The starting design was a 73-residue helical minibinder, modelled against a DUF3293 domain-containing protein from Acetobacteraceae.

Target sequence: MTSPLVAAYRRSTYEAAGAAARIGRRSAAVDALLARLGVWEGGFVTAWNPYSRPMPRGWNDRMLARLRETARRLPLVEGKGGAKGWQERHLLVGGDPRRIAVLAHRFRQVAIVAVRRGQAARLVMLRPQCPSGNRSSDLNRL

Starting design: NIFYPLYEDSEEDFKNFLELLRDYLDDEDRSKSREDVEQFIKMLREELERNPEHKKNIDKDLLEKLIKLIKSQ

Here is the predicted structure of the unmutated complex.
Amino acid sequence: MTSPLVAAYRRSTYEAAGAAARIGRRSAAVDALLARLGVWEGGFVTAWNPYSRPMPRGWNDRMLARLRETARRLPLVEGKGGAKGWQERHLLVGGDPRRIAVLAHRFRQVAIVAVRRGQAARLVMLRPQCPSGNRSSDLNRL
Amino acid sequence: NIFYPLYEDSEEDFKNFLELLRDYLDDEDRSKSREDVEQFIKMLREELERNPEHKKNIDKDLLEKLIKLIKSQ
């Protein structure tokens, strides 16, 4: 059974420069965008709402600016991710998704969406899905 | 993505929030937006109403910075 958080990610669309990705789907537009950036792979990453906690817009934008500066030596394009009722500003960053995941983890993100030319976009979780070992009684009451 | 934190009301989650708040307060950039400050204060108040014992995690330095910010609004 898919966790509510993973299900929310799978319902979301990630886009940059008019190219859209959905987890589990190939996108010729994303493939073309990666080619234009001169890379074979990359990832959609944000600094908004760390720990999946909603944060004030101004703070979120400052954190995204810090992420942009940290990633300035990598190809990048402004983007967004979201679904009906919510959106987060994102960057599509070109390069090794493992490096992008490390970067995202430093910005307290729980996941990135990895892309590679010719392949379906995939969800990469950066934190344990459920810390139930220490909190199982609270989860069970739900 | 905000769904998962709604199920976690742990001391660790509160410490993560305080870390984010401290980053906000330590930002030397321009004046903080009144709306952002009000939202941070609302979030903090709601957390402490749900879990009053988490107040122990707010050290004196953080509290002083919060008071200074509130007075400057």
């Amino acid at each position: 059974m898919t966790s509510p958080l993973v299900a929310a990610y799978r319902r979301s669309t990630y886009e940059a420069a008019g190219a859209a990705a959905r987890i589990g789907r190939r996108s010729a537009a994303v493939d073309a965008l990666l080619a234009r950036l001169g890379v074979w792979e990359g990832g959609f990453v944000t600094a908004w709402n760390p720990y999946s906690r909603p944060m004030p817009r101004g703070w979120n934008d400052r954190m995204l600016a810090r992420l942009r500066e940290t990633a300035r030596r990598l190809p990048l394009v402004e983007g967004k991710g979201g679904a009906k009722g919510w959106q987060e500003r994102h960057l599509l960053v070109g390069g090794d998704p493992r490096r992008i995941a490390v970067l995202a983890h430093r910005f307290r993100q729980v996941a990135i969406v990895a892309v590679r030319r010719g392949q379906a976009a995939r969800l990469v979780m950066l934190r344990p899905q459920c810390p139930s070992g220490n909190r199982s009684s609270d989860l069970n009451r739900l | 993505n905000i769904f998962y934190p709604l199920y976690e009301d742990s001391e660790e989650d509160f410490k993560n929030f305080l870390e984010l708040l401290r980053d906000y307060l330590d930002d030397e950039d321009r004046s903080k937006s009144r709306e952002d400050v009000e939202q941070f204060i609302k979030m903090l108040r709601e957390e402490l109403e749900r879990n009053p014992e988490h107040k122990k995690n707010i050290d004196k330095d953080l509290l002083e910075k919060l008071i200074k910010l509130i007075k400057s609004q």

The binder's first two helices lay against the target's loop from P50 to P56 and the helix after it. Binder L20 sat among target P50, Y51, M55, W59 and R108, while binder F40 covered target M55, P56 and W59. Around this largely nonpolar patch, acidic binder residues paired with target arginines: D13 and E47 with R53, E19 and D23 with R108, and D27 and D29 with R62. The binder's N-terminal loop reached target A8, Y9 and E88.

All structures and effects described here were computed, with each outcome resting on a model's assessment of the interface and none on measurement.

## Step 1: P5G and E8I

With P5G and E8I, predicted affinity was far lower than for the starting design, and the model could not place the binder reliably. Neither original residue, both in the N-terminal loop, had steadily touched the target, so contacts do not explain the loss. Glycine in place of proline may have loosened the loop.

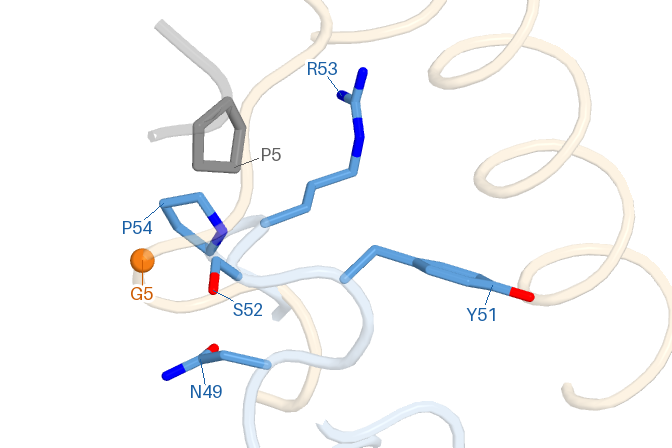
P5G overlaid on the earlier pose near target Y51, S52 and R53, with the old side chain gray, the new one orange and target residues blue. Dashes in these pictures mark polar contacts in a single prediction; the discussion ignores those that don't recur across predictions.

## Step 2: N16I, F17M and L20A

Replacing three residues of the first helix, N16I, F17M and L20A, was predicted to be very damaging, and left the pose uncertain. Binder N16 had rested on target Y51, and F17 on target R53. Alanine is too short to fill the space L20 occupied, a plausible cause, though the replacements were not tested separately.

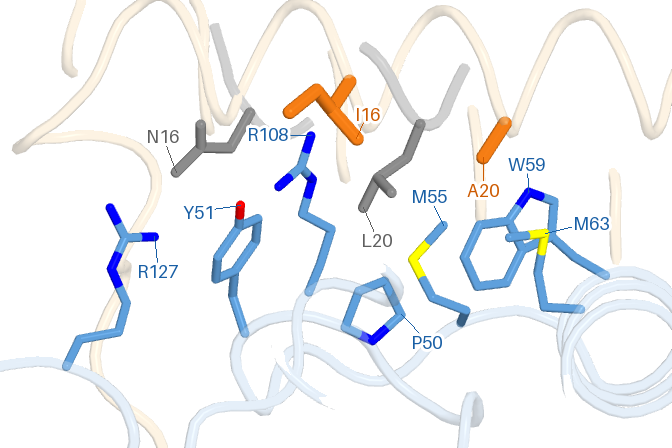
L20A and N16I, with target P50, Y51, M55, W59 and R108.

## Step 3: N1I, P5S and D36T

N1I, P5S and D36T were predicted to diminish binding greatly. No dependable pose emerged. Binder N1 had hydrogen-bonded to target Y9, which an isoleucine side chain cannot do. Binder D36, in the second helix, had lain against target P56 and hydrogen-bonded to the backbone of G58. Either change, or the loss of the loop proline, could have mattered.

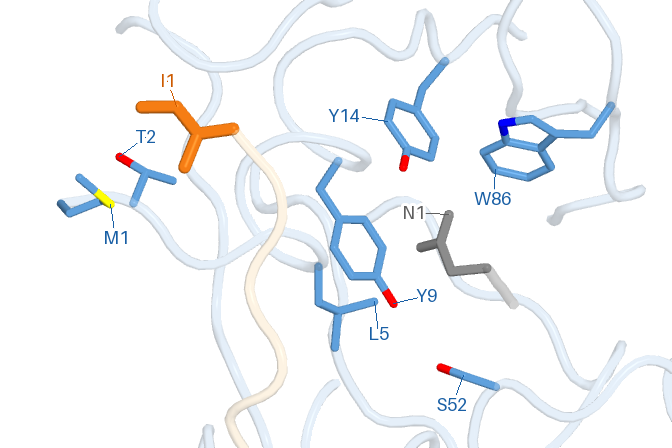
N1I superimposed on the earlier pose, near target L5, Y9, S52 and W86.

## Step 4: P5L and N16M

Predicted binding was reduced by P5L and N16M, again without a trustworthy pose. Methionine removed the polar amide that binder N16 had held beside target Y51. Each variant lacking binder P5 had now fared worse, suggesting a role in shaping the loop, although other replacements always accompanied it.

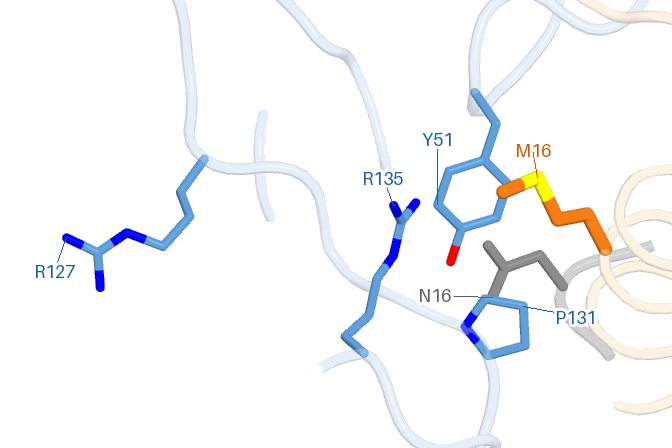
N16M beside target Y51, R127, P131 and R135.

## Step 5: E8I, F17P and F40Y

The combination of E8I, F17P and F40Y was predicted to be very harmful, and the binder found no settled position. Proline lacks the backbone NH that a helix needs, so it may have distorted the turn where binder F17 met target R53. Tyrosine also brought a hydroxyl toward the nonpolar surface of target M55, P56 and W59.

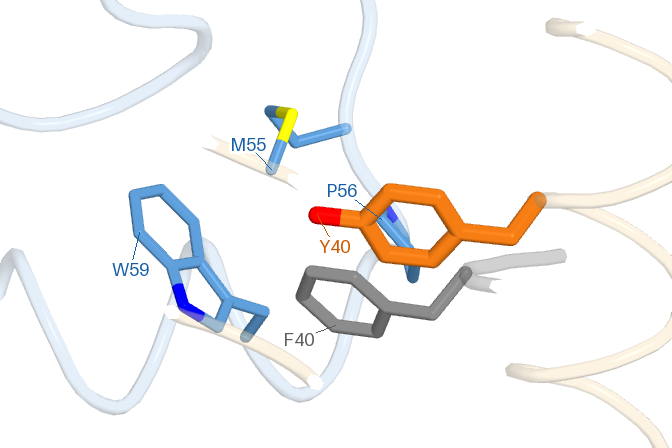
F40Y with target M55, P56 and W59.

## Step 6: E19K and D36L

E19K with D36L gave a much lower predicted affinity and an unreliable pose. Binder E19 had hydrogen-bonded to target Y51 and formed a salt bridge with R108, where lysine would set one positive charge against another. At binder position 36, leucine could not supply the side-chain hydrogen bond to target G58.

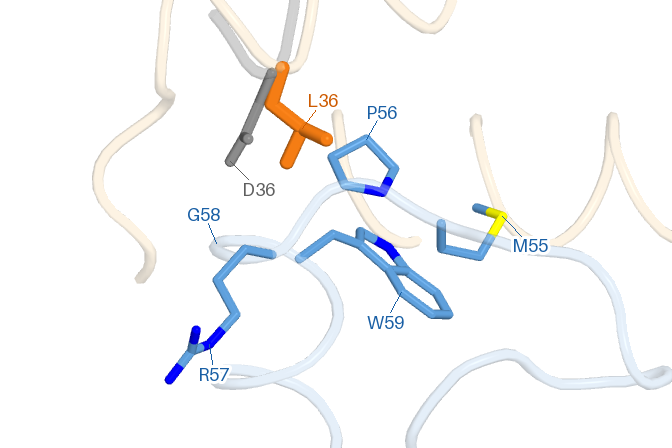
D36L laid over the earlier pose, by target P56, G58 and W59.

## Step 7: Y7P and Q39N

Y7P and Q39N were predicted to be tolerated, with about the same result as the current lead, still the starting design, and were not kept. Binder position 7 had no steady target contact before or after, and the shorter N39 still reached target P56. Binder M43 lost its contact with target R53 at no evident cost.

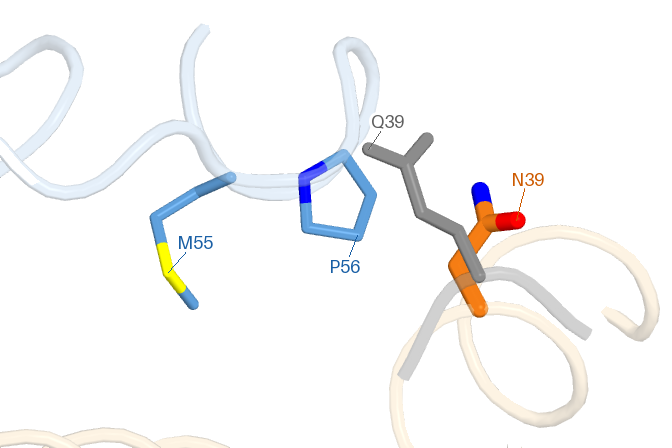
Q39N next to target M55 and P56.

## Step 8: Y4F and S10E

After Y4F and S10E, predicted binding was essentially unchanged, and the current lead stayed. Unlike the tyrosine, binder F4 settled against target P4 and L5, while binder E10 remained clear of the interface. Binder I2 gained contact with target W86, but binder D36 and M43 left target P56 and R53, respectively. Gains and losses may have cancelled.

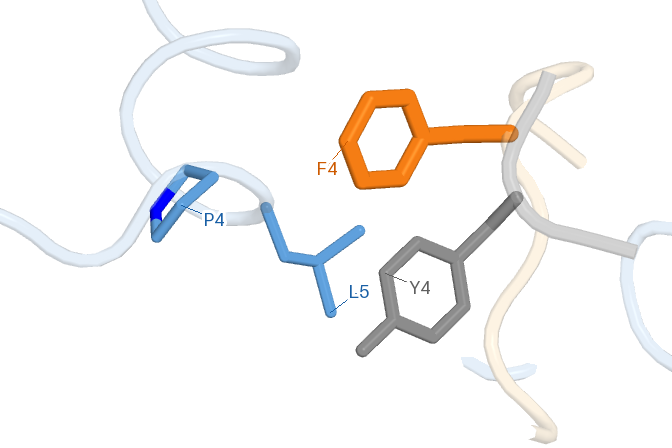
Y4F near target P4 and L5, with the old binder superimposed on the new pose.

## Step 9: D36F and Q39W

D36F and Q39W were predicted to be highly damaging, and the model no longer located the binder with confidence. Both original residues had touched target P56. Two large aromatic rings may have crowded that spot, and phenylalanine could not replace the aspartate's hydrogen bond.

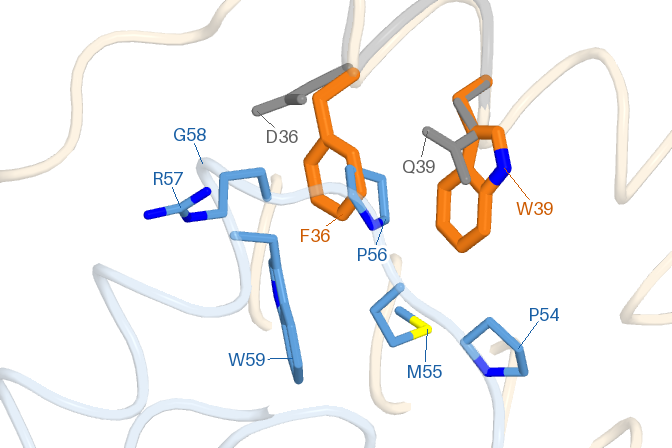
D36F and Q39W overlaid on the earlier pose, along target P54 to W59.

## Step 10: D36N and F40D

Predicted affinity fell sharply with D36N and F40D, and the pose was unresolved. Asparagine preserves the size of binder D36 and can still hydrogen-bond. The likelier cause was F40D, which put a small, charged group where a ring had covered target M55, P56 and W59.

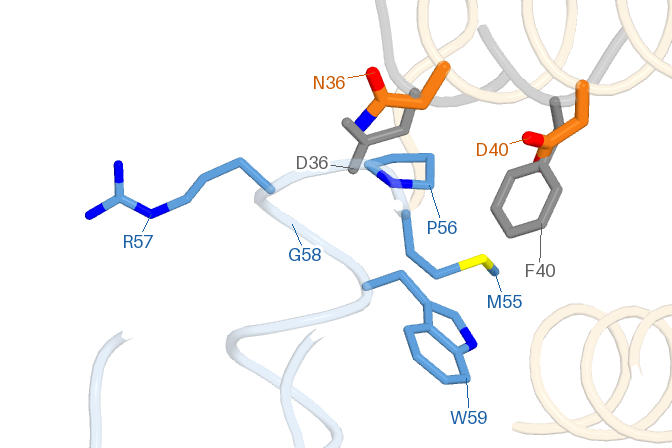
D36N and F40D placed on the earlier pose, beside target M55, P56, G58 and W59.

## Step 11: I2P and E8R

I2P and E8R were predicted to boost binding, and both entered the current lead. The pose shifted. Binder P2 lay against target W86, where the isoleucine had made no steady contact, and binder Y4 gained a hydrogen bond to target R53. Proline rings pack well on aromatic faces, which may have helped. Binder R8 showed no steady target contact in this comparison, so its share is unclear.

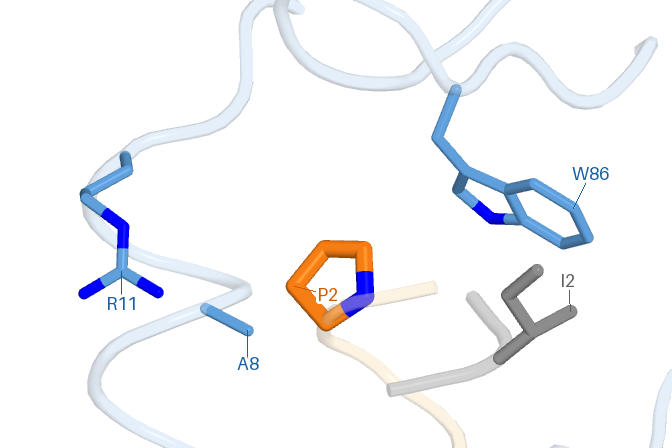
I2P near target A8, R11 and W86, with the old binder overlaid on the new pose.

## Step 12: Y4Q, N16R and R30V

Predicted binding was improved by Y4Q, N16R and R30V, and all three were carried forward. The pose moved again. Binder R16 kept the contact with target Y51 and extended to P131 and the backbone of Q129. Its length and hydrogen-bonding tip may suit this site, since isoleucine and methionine lack such a tip.

Binder V30 packed against target W59 and R62, which the arginine had not steadily touched. Binder Q4 exchanged the tyrosine's contacts with target R53 and P54 for one with L5, and binder N1 gained hydrogen bonds to target Y9 and the backbones of W48 and N49. No single replacement can be credited.

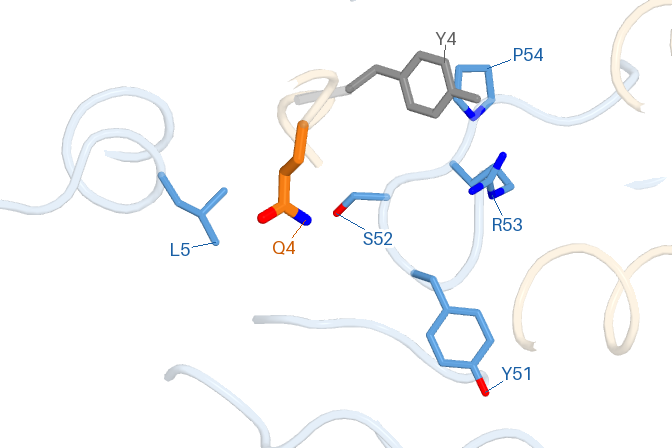
Y4Q with target L5, R53 and P54.

## Step 13: F17E, D36M and I58Q

Against the current lead, F17E, D36M and I58Q were predicted to be strongly harmful. Binder E17 added a salt bridge to target R53, and binder M36 touched target M55 and P56 but lost the hydrogen bond to G58. Binder position 58 stayed off the interface. In the shifted pose, binder R16 came near the like-charged target R127, and binder E12 left target P131. The new salt bridge evidently did not offset the other changes.

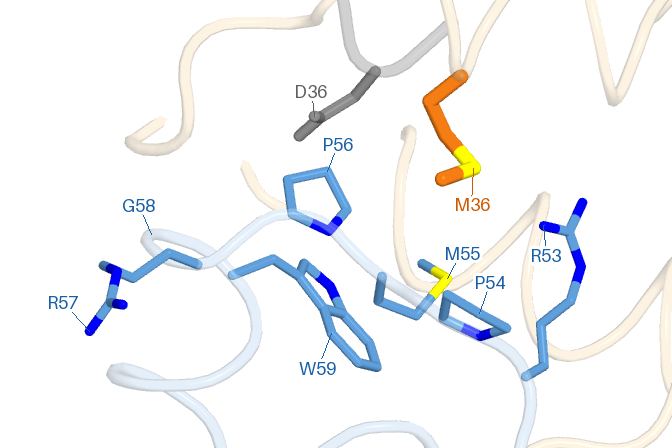
D36M along target R53 to W59.

## Step 14: F3P and D13E

F3P and D13E were predicted to diminish binding severely. In the current lead, binder F3 lay across target N49, S52, P54 and W86, whereas proline reached only W86. Binder D13 had made a backbone hydrogen bond to target R53, but E13 hardly met that residue. Both losses could have contributed, despite the conserved charge.

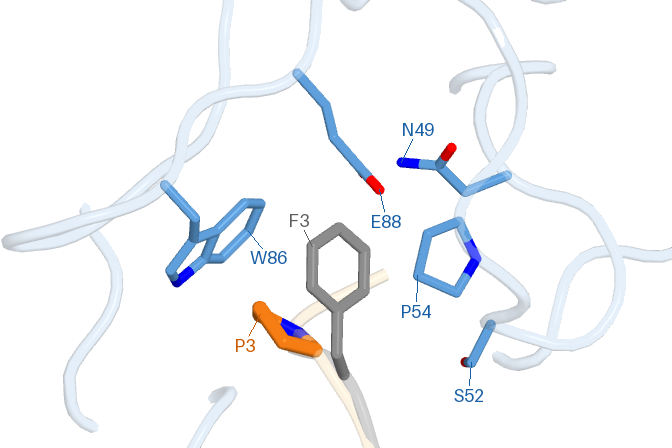
F3P among target N49, S52, P54 and W86.

## Step 15: L20V, D27W and K60Q

Predicted affinity was much lower with L20V, D27W and K60Q. The shorter binder V20 kept target P50 and Y51 and gained W59, but lost R53 and M55. Binder W27 traded a salt bridge with target R66 for packing on M63 and R66, while binder Q60 made no steady contact. The pose shifted, and binder N1 lost hydrogen bonds. As with alanine, a smaller residue at position 20 may have underfilled the site.

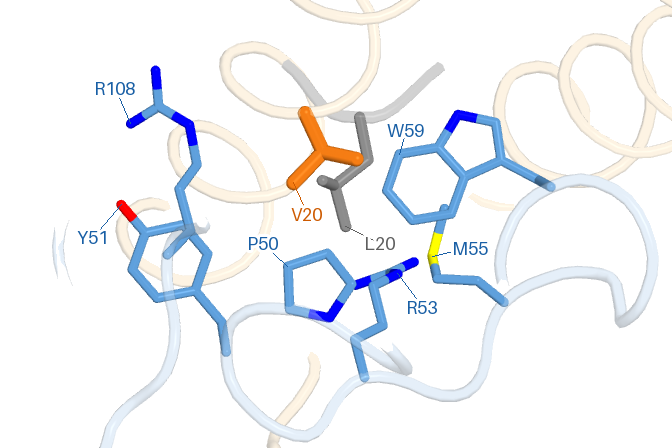
L20V with target P50, Y51, R53, M55 and W59.

## Step 16: I58E and L66H

The pair I58E and L66H was predicted to be very damaging. Neither original residue had steadily contacted the target. Binder H66 now touched target L142 and hydrogen-bonded to its backbone, but the pose changed and binder N1 lost its bonds to target Y9, W48 and N49. The polar replacements may have disturbed the binder's own packing, which would also fit the result with I58Q.

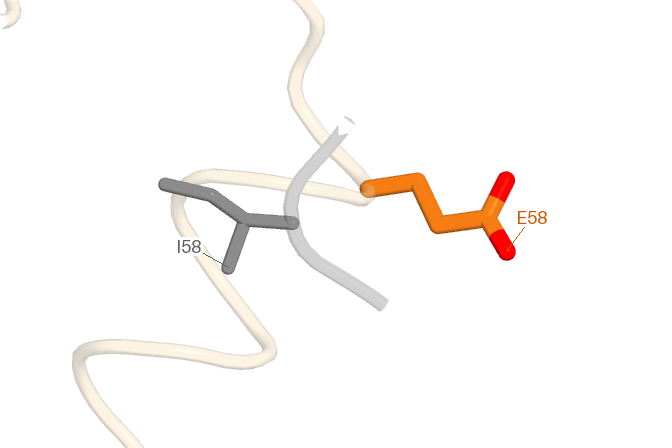
I58E, with the old binder laid over the new pose and no target residue near enough to show.

## Step 17: N1G and F40L

N1G and F40L were predicted to be advantageous, and this variant became the current lead. Binder G1 gave up the asparagine's side-chain hydrogen bonds and kept only the backbone bond to target E88. Binder L40 covered target M55 and P56 as phenylalanine had. Binder D27 gained a salt bridge with target R62, while binder D29 lost one with target R66 and binder D36 lost its bond to target G58. These contacts do not readily explain the gain.

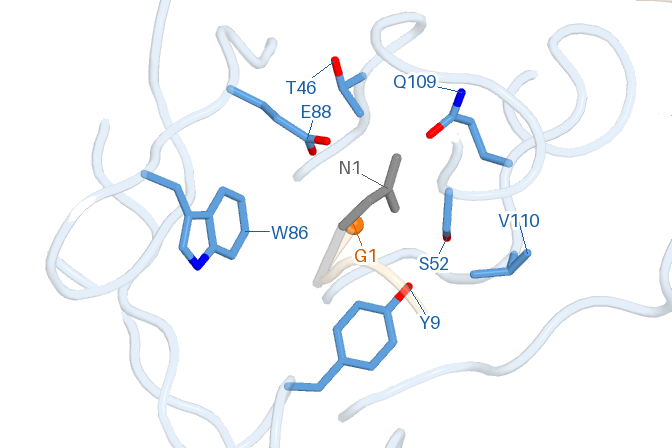
N1G near target Y9, S52, E88 and Q109.

## What the predictions favor

The best design overall came from step 17 and carried N1G, I2P, Y4Q, E8R, N16R, R30V and F40L. Its predicted affinity was far higher than that of the start, and its interface was modelled with confidence.

Final design: GPFQPLYRDSEEDFKRFLELLRDYLDDEDVSKSREDVEQLIKMLREELERNPEHKKNIDKDLLEKLIKLIKSQ

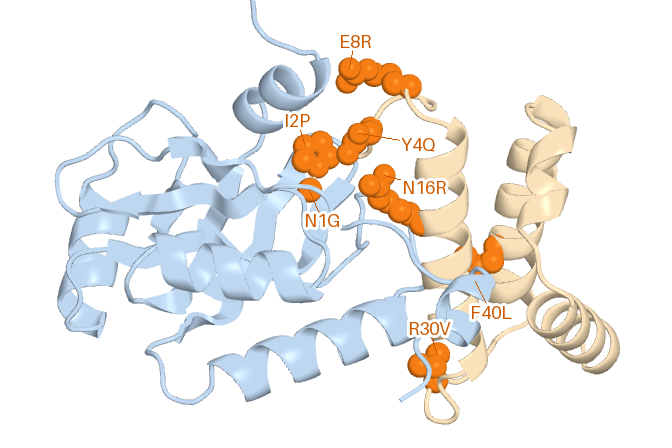
The whole final complex, with the target pale blue, the binder pale orange and side chains that differ from the start as orange spheres.

Replacements always came in groups, so each preference is an inference. The predictions favored a nonpolar center, with leucine at binder position 20 against target P50, Y51 and M55, leucine or phenylalanine at 40 over target M55 and P56, and phenylalanine at 17 on target R53. Around it they favored acidic binder residues facing target arginines: E19 and D23 toward R108, D27 and D29 toward R62, and E47 toward R53.

At the edges, the preferred binder residues were P2 on target W86, F3 on target N49, S52 and P54, R16 reaching target Q129 and P131, and V30 on target W59. Binder D13 and D36 were best retained. Every variant that replaced D36 fared far worse, although its hydrogen bond proved dispensable in the final model.

The predictions argued against shrinking binder L20, placing charge at 40 or positive charge at 19, crowding target P56 with large rings, and putting proline in the first helix. They also discouraged replacing binder P5 or making I58 and L66 polar, even though none of these residues steadily touched the target.